# A helical minibinder on a DUF1694 domain

The binder covered a surface made of a helix, a short strand and the neighboring loops of a DUF1694 domain-containing protein from Bacillus thermotolerans. Tyrosine, leucine and isoleucine side chains lay there, with acidic residues along one edge. All structures and binding effects described here were computed, and none was measured.

Target sequence: MRRLKLVFEQLTDTSPIEPQEYLGMHREQIEGVLTAKQIYKEQGKKEVEGWVSLIKEGEMRLSSDLDYTYLTPYIHLAIQYHIPYLLVDHDESETNVGLVVAHSRPVDKRSIWLQEENQLS

Starting binder: QELPFDERFRENMRLFFEDFEEYLKKNGSMTPEEEARFFRSFDNHFERNMRRLFRFALKELQQ

A model of the two together, with the target as the first chain:
């Protein structure tokens, strides 16, 4: 009985289907999110830097559908802060999410989106 | 900065490998998991853009 329970727990740790909404990360893991539109408007670099600076263990994921020229400034932030990054294929996603910064464990942050009333002209 | 698609493809690939080199420089080495992330990222982005480039070239040849 005890050994079966341990095996079951190991299987459940690897079983969950990754959600598509946040580029394969669970909502409770998210520190911050940028939409594809925000990325193409070159918004949120300071906010992303703040997000990656708070990650002790985590990662950055970016949509592989986006032009890499627009992704590389955010990728540089991940590299600067020693955070791994991954370009993710997310066919049929309806979220318009282009970038997520996520912890390896749940943090349940309430506000994860960039405010629309920013200082950009 | 609205480069033609073929020029943007080449620039994107250059930037991708530059970022790869910078990551290795800052981290010193890669675990198998880190290597898999870069290969998966390359496959996801490069393969899609190669297909777009091929379709673009094919369309030009058919005119």
């Amino acid at each position: 009985m005890r050994r079966l329970k341990l095996v079951f727990e190991q299987l459940t740790d690897t079983s969950p289907i990754e959600p598509q909404e946040y580029l394969g990360m669970h909502r409770e893991q998210i520190e911050g999110v940028l939409t594809a539109k925000q990325i193409y408007k070159e918004q949120g670099k300071k906010e992303v830097e703040g997000w990656v600076s708070l990650i002790k263990e985590g990662e950055m994921r970016l949509s592989s559908d986006l032009d890499y020229t627009y992704l590389t400034p955010y990728i540089h932030l991940a590299i600067q802060y020693h955070i791994p990054y991954l370009l993710v294929d997310h066919d049929e996603s309806e979220t318009n999410v282009g970038l997520v910064v996520a912890h390896s464990r749940p943090v349940d942050k309430r506000s994860i989106w960039l405010q629309e009333e920013n200082q950009l002209s | 900065q609205e480069l033609p698609f073929d020029e943007r493809f080449r620039e994107n690939m250059r930037l991708f490998f530059e970022d790869f080199e910078e990551y290795l420089k800052k981290n010193g080495s890669m675990t198998p998991e880190e290597e898999a992330r870069f290969f998966r990222s390359f496959d996801n982005h490069f393969e899609r853009n190669m297909r777009r480039l091929f379709r673009f070239a094919l369309k030009e040849l058919q005119q």

The binder had two helices and 63 residues, so any residue numbered above 63 is the target's. Each mutant was built on the best design so far and compared with it.

## Polar contacts on the two binder helices

The first substitution, N44E, replaced a binder asparagine that hydrogen-bonded to the backbone of Leu87 and rested against Asp89. It was predicted to impair binding and was dropped. The mutant could not be placed reliably on the target, but repulsion between glutamate and Asp89 was a plausible cause.

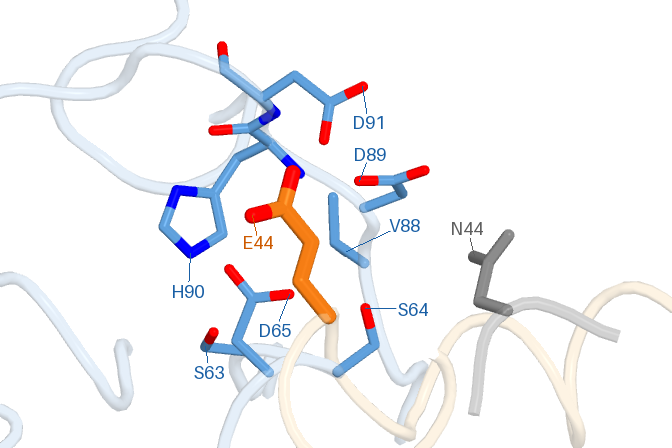
N44E overlaid on the earlier pose near Ser64, Asp65 and Asp89, with the old side chain gray, the new one orange and target residues blue. Only one of the repeated predictions is pictured each time, with dashes for its possible hydrogen bonds; only those that persist from model to model count as bonds in the text.

D19Y changed the binder's Asp19, which hydrogen-bonded to Tyr68, Thr72 and His76 and leaned on Tyr68 and Ile75. The modelled interaction got weaker, and Asp19 stayed. The new pose was uncertain; a bulky ring probably could not reproduce the compact carboxylate's hydrogen bonds.

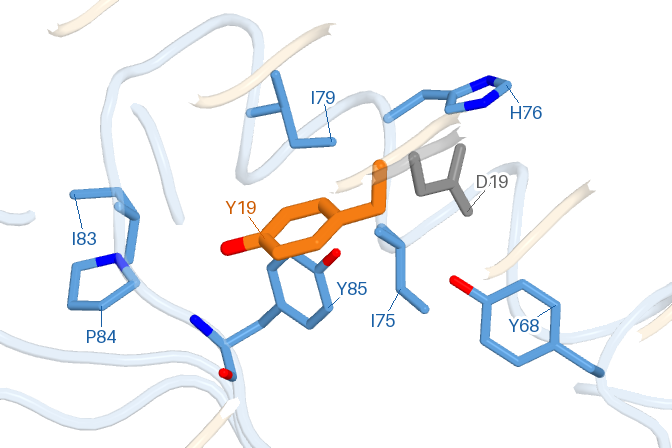
D19Y overlaid on the earlier pose beside Tyr68, Ile75 and His76.

In N12A+F20M, the binder's Asn12 had hydrogen-bonded to Asp67 and touched Tyr68, while its Phe20 only grazed Tyr85. The calculation disfavored the pair, which was discarded. No dependable pose emerged. Alanine lacks the amide that reached Asp67, although the methionine could also have contributed.

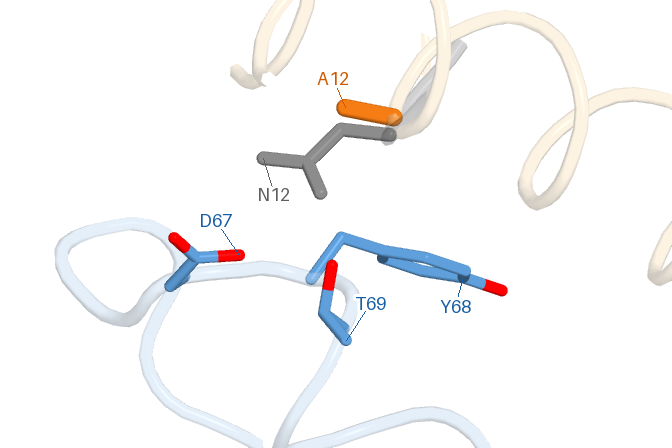
N12A overlaid on the earlier pose beside Asp67, Tyr68 and Thr69.

E22W+N44R altered the binder's Glu22, which brushed Ile79, and its Asn44, the partner of Leu87 and Asp89. This mutant was expected to be a weaker binder and was set aside. Arginine should complement Asp89, but without a trustworthy pose neither substitution could be blamed.

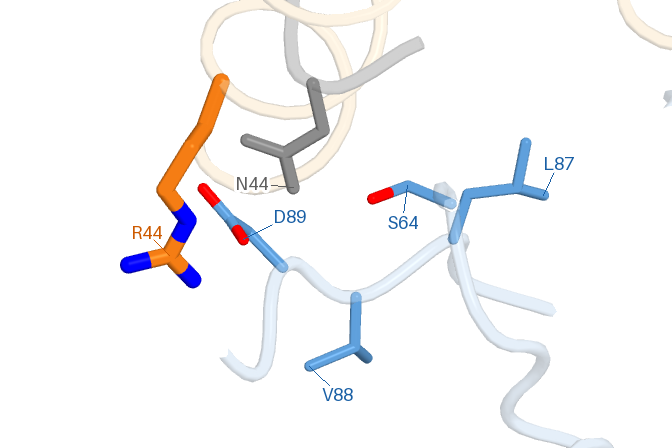
N44R overlaid on the earlier pose near Leu87 and Asp89.

D19N+S41K changed the binder aspartate bonded to Tyr68, Thr72 and His76, along with the binder's Ser41, which touched Leu87 and hydrogen-bonded to its backbone. The combination was predicted to weaken binding and was not kept. Its placement was unresolved. Losing the aspartate's charge or crowding the strand with a long lysine might each have been responsible.

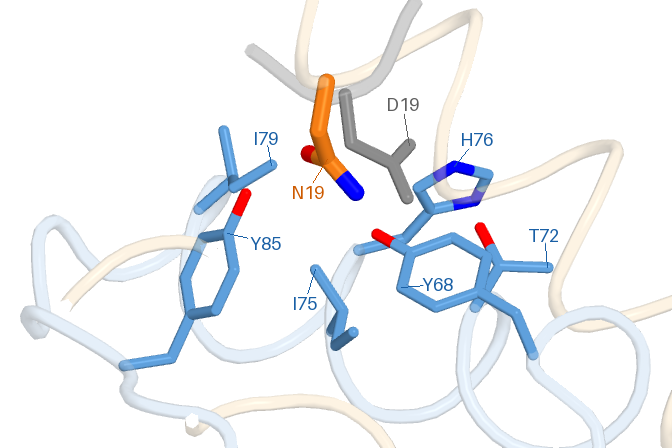
D19N overlaid on the earlier pose beside Tyr68, Thr72 and His76.

## The patch around Tyr68 and Leu87

N44R+H45W replaced the binder's Asn44, beside Leu87 and Asp89, and its His45, which lay against Tyr68 and Leu87 and hydrogen-bonded to the Ser64 backbone. Predicted binding was essentially unchanged, so the starting design remained. Arg44 formed a salt bridge with Asp89, and Trp45 contacted Ser64, Tyr68 and Leu87. These gains may have merely offset the lost backbone hydrogen bonds.

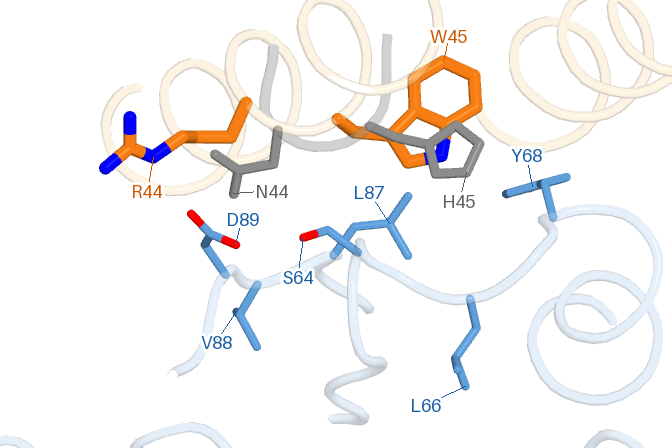
N44R+H45W with Ser64, Tyr68, Leu87 and Asp89.

L15F+N27D involved the binder's Leu15, which sat on Tyr68 and Thr69, and its Asn27, which scarcely reached His82. The modelled interaction weakened, and both original residues stayed. No reliable pose was available to explain this, though phenylalanine may have been too bulky for the leucine's place.

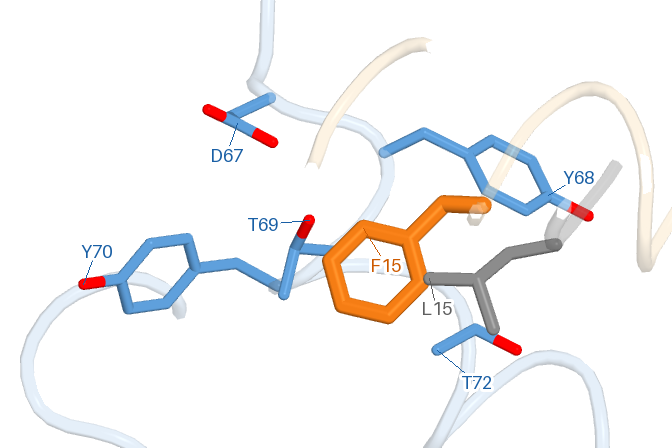
L15F overlaid on the earlier pose beside Tyr68 and Thr69.

H45I changed only the binder histidine that touched Tyr68, Leu87 and the Ser64 backbone. It was predicted to improve binding and became the best design so far. Ile45 gave up the hydrogen bond but kept the contacts with Tyr68 and Leu87, suggesting that a compact nonpolar side chain suited these hydrophobic neighbors. Elsewhere, the binder's Asn12 gained a hydrogen bond to the Tyr68 backbone, and its Glu47 came close to the similarly charged Asp89.

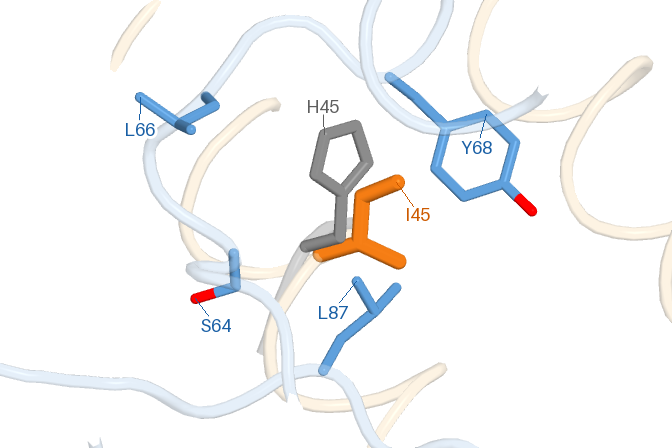
H45I with Ser64, Leu66, Tyr68 and Leu87.

N12A+F16N removed the binder's Asn12, now bonded to Asp67 and the Tyr68 backbone, and its Phe16, which rested on Tyr68 and Leu87. The calculation strongly disfavored this mutant, and it was dropped. Its pose could not be trusted. Both substitutions affected contacts with Tyr68, so their effects could not be separated here.

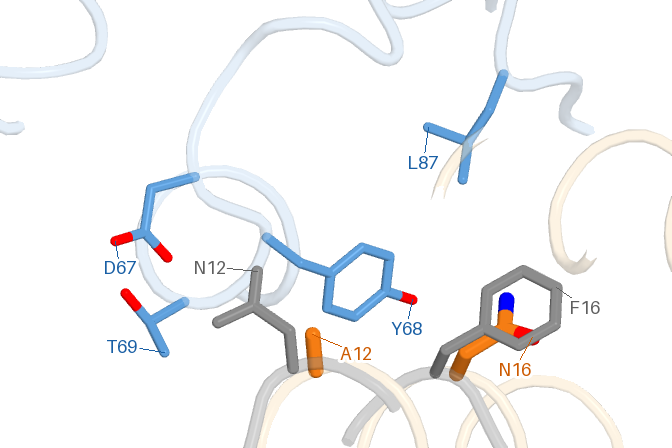
N12A+F16N overlaid on the earlier pose near Asp67, Tyr68 and Leu87.

## The target's strand and the end of its helix

S41N+E47K exchanged the binder's Ser41, bonded to the Leu87 backbone, and its Glu47, close to Asp89. The pair was predicted to strengthen binding and was carried forward. Asn41 hydrogen-bonded to the backbones of Tyr85 and Leu87 and touched Leu86 and Leu87. Lys47 hardly met Asp89, whose salt bridge passed from the binder's Arg48 to its Arg51. An amide can both donate and accept hydrogen bonds, which suits a strand edge, but relief of charge repulsion may also have helped.

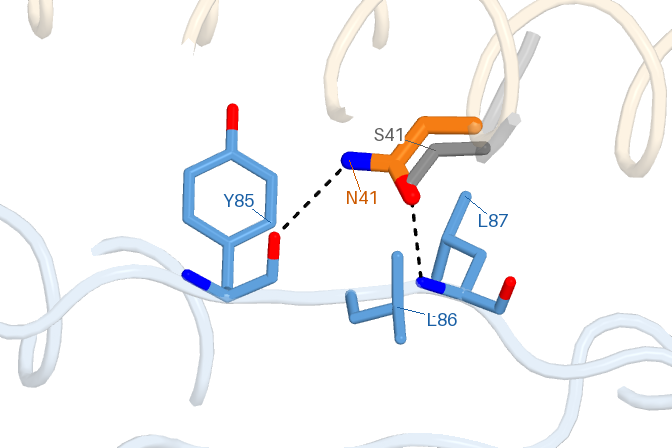
S41N against Tyr85, Leu86 and Leu87.

E11Q+D19A+E22A+N41K changed two binder glutamates that grazed Thr69 and Ile79, respectively, plus the hydrogen-bonding Asp19 on the target's helix and Asn41 on its strand. The result was expected to be a much weaker binder and was rejected. No credible pose was found. Disrupting both polar anchors at once was the likeliest explanation.

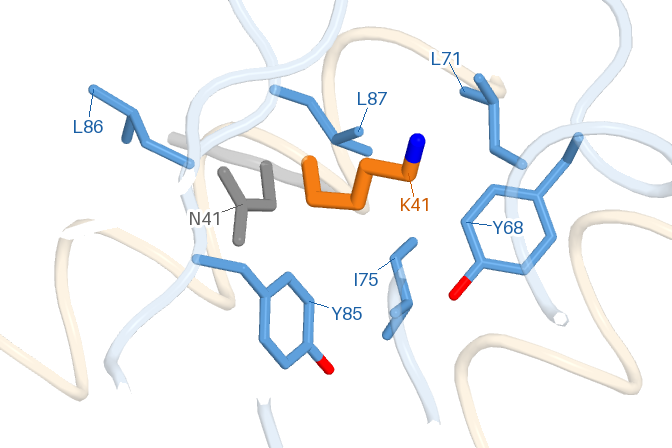
N41K overlaid on the earlier pose near Tyr85, Leu86 and Leu87.

In E11R+N27Y+N44A+K59R, the binder's Glu11 and Asn27 had only brushed Thr69 and His82, respectively. Its Asn44 had bonded to the Leu87 backbone, and its Lys59 had no lasting contact. The modelled interaction got stronger, and all four substitutions were retained. Arg11 hydrogen-bonded to Thr69, while Tyr27 lay against Ile79 and His82 and bonded to the backbones of Ile79 and Gln80. Ala44 made little contact, and Arg59 stayed clear. The binder's Tyr23 also gained a hydrogen bond to His82. Better coverage of the helix end plausibly helped, though no substitution was isolated.

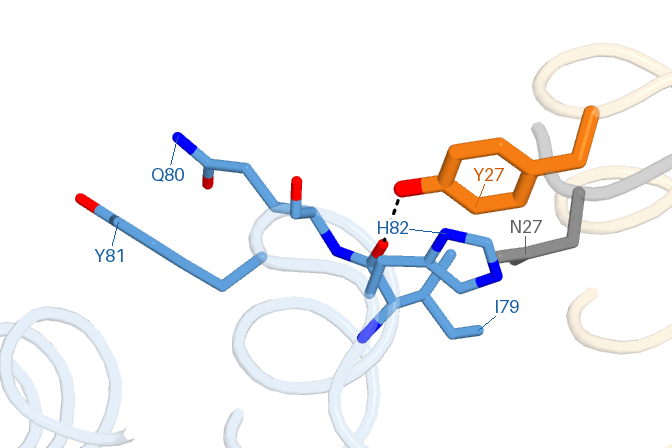
N27Y with Ile79, Gln80, Tyr81 and His82.

Y23R+K26E+F38I+R51Y replaced the binder's Tyr23 on Ile79 and His82, Lys26 on Gln80, Phe38 on Tyr85, and Arg51, which formed salt bridges with Asp89 and Asp91. Binding was predicted to be greatly impaired, so none was kept. Arg23 touched Ile79 and bonded to Tyr85, but Glu26 only skimmed Ile79, and Ile38 and Tyr51 had no persistent partners. The binder's Tyr27 also lost hold of Ile79. The combined loss of aromatic packing and charge pairing probably outweighed the new contacts.

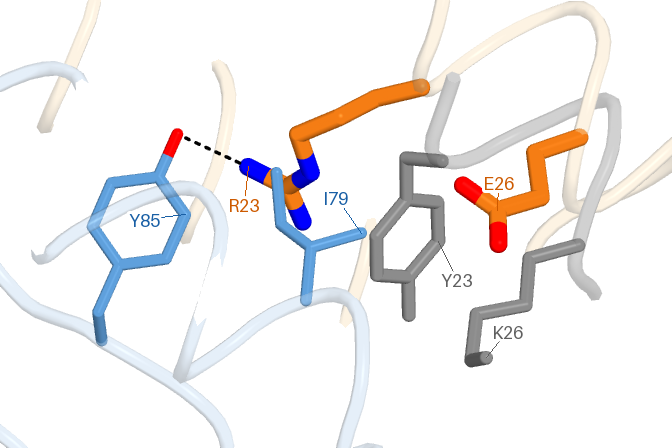
Y23R+K26E near Ile79 and Tyr85, with the old binder overlaid on the new pose.

## The binder's first helix along the target's helix

F16L altered just the binder phenylalanine resting on Tyr68. The modelled interaction became much weaker, and Phe16 stayed. Leu16 still touched Tyr68. The binder's Asp19 lost its hydrogen bond to Thr72, while its Arg11 and Arg52 gained salt bridges with Asp67 and Asp65. These shifts did not readily explain so large an effect.

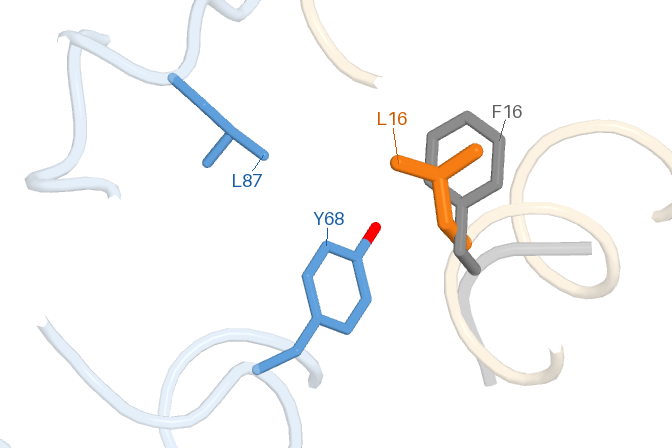
F16L with Tyr68 and Leu87.

F5I+R11M changed the binder's Phe5, which had no regular target contact, and its Arg11, which hydrogen-bonded to Thr69. The calculation favored the pair, making it the best design so far. Ile5 remained out of contact and Met11 only grazed Thr69, but the binder's Arg8 regained a salt bridge with Asp67, and its Asn12 again bonded to the Tyr68 backbone. Any benefit may therefore have been indirect, through the seating of the helix.

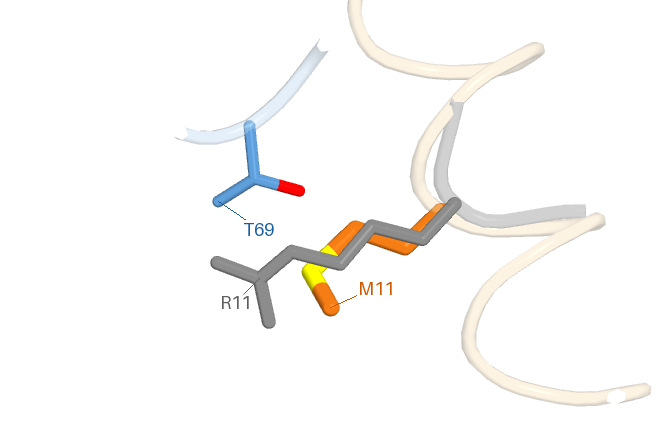
R11M beside Thr69.

F16N replaced the binder's ring against Tyr68 with an amide. Predicted binding stayed about level, and Phe16 was retained. Asn16 also touched Tyr68. Since leucine had fared much worse, albeit in a slightly different background, neither size nor hydrophobicity explained this position. The result also pointed toward N12A as the costlier half of N12A+F16N, with a similar caveat about background.

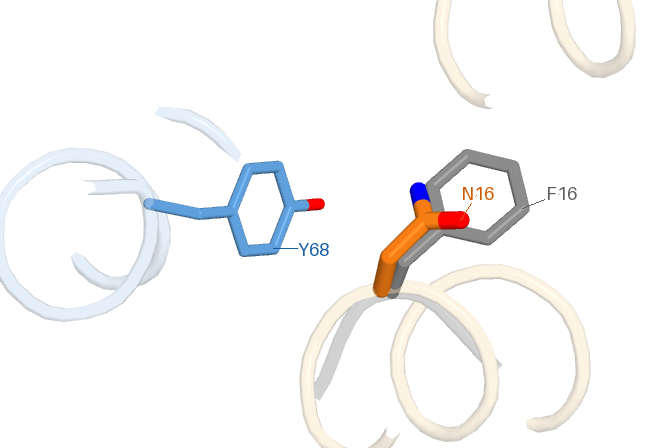
F16N beside Tyr68.

N12A+E22L+Y23E+K26V changed the binder's Asn12, bonded to Asp67 and Tyr68; Glu22, grazing Ile79; Tyr23, against Ile79 and bonded to His82; and Lys26, on Gln80. The mutant was expected to be a weaker binder and was not adopted. Ala12 scarcely reached Tyr68. Leu22, Glu23 and Val26 all contacted Ile79, but the binder's Tyr27 no longer packed there and its Asp19 lost Thr72. The added nonpolar contact apparently did not repay the lost hydrogen bonds.

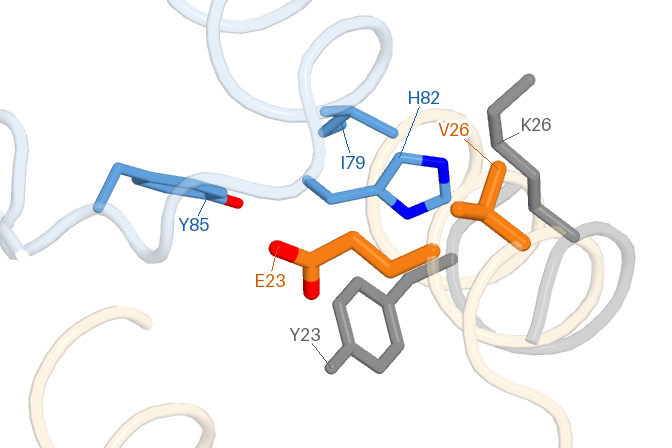
Y23E+K26V near Ile79, His82 and Tyr85, with the old binder overlaid on the new pose.

## What this target wants from a binder

The best design overall carried F5I+E11M+N27Y+S41N+N44A+H45I+E47K+K59R. It was predicted to bind far better than the starting design, and its interface was modelled with confidence.

Final binder: QELPIDERFRMNMRLFFEDFEEYLKKYGSMTPEEEARFFRNFDAIFKRNMRRLFRFALRELQQ

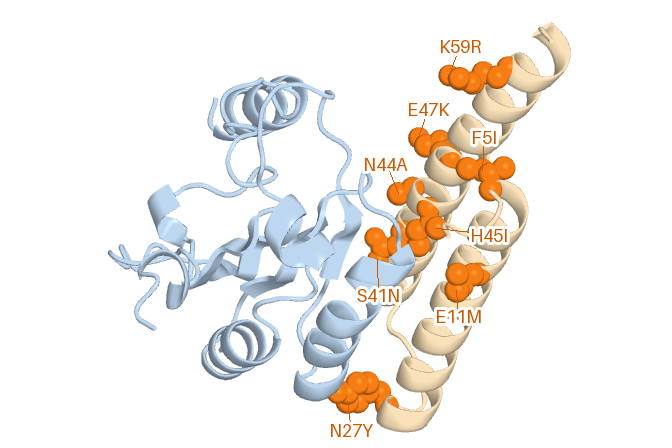
The final complex, with the target pale blue, the binder pale orange and side chains that differ from the start as orange spheres.

The predictions favored surrounding the target's Tyr68 with nonpolar binder residues, Leu15 and Ile45, flanked by short polar ones, Asn12 and Asp19. Every mutant lacking either polar residue was disfavored, although only position 19 was tested alone. At binder position 16, phenylalanine and asparagine were both tolerated.

At the end of the target's helix, the favored designs placed Tyr23 and Tyr27 against Ile79 and His82, combining ring packing with hydrogen bonds. Along the strand, they used Phe38 against Tyr85 and the amide of Asn41 against the backbone, while position 44 could be as small as alanine. Arg8 and Arg48 supplied positive charge near the target's Asp67 and Asp65.

The calculations argued against glutamate at binder position 44 near Asp89, tyrosine at 19 and leucine at 16. Lysine at 41 and the removal of Tyr23 also looked unfavorable, though both were tested only alongside other substitutions.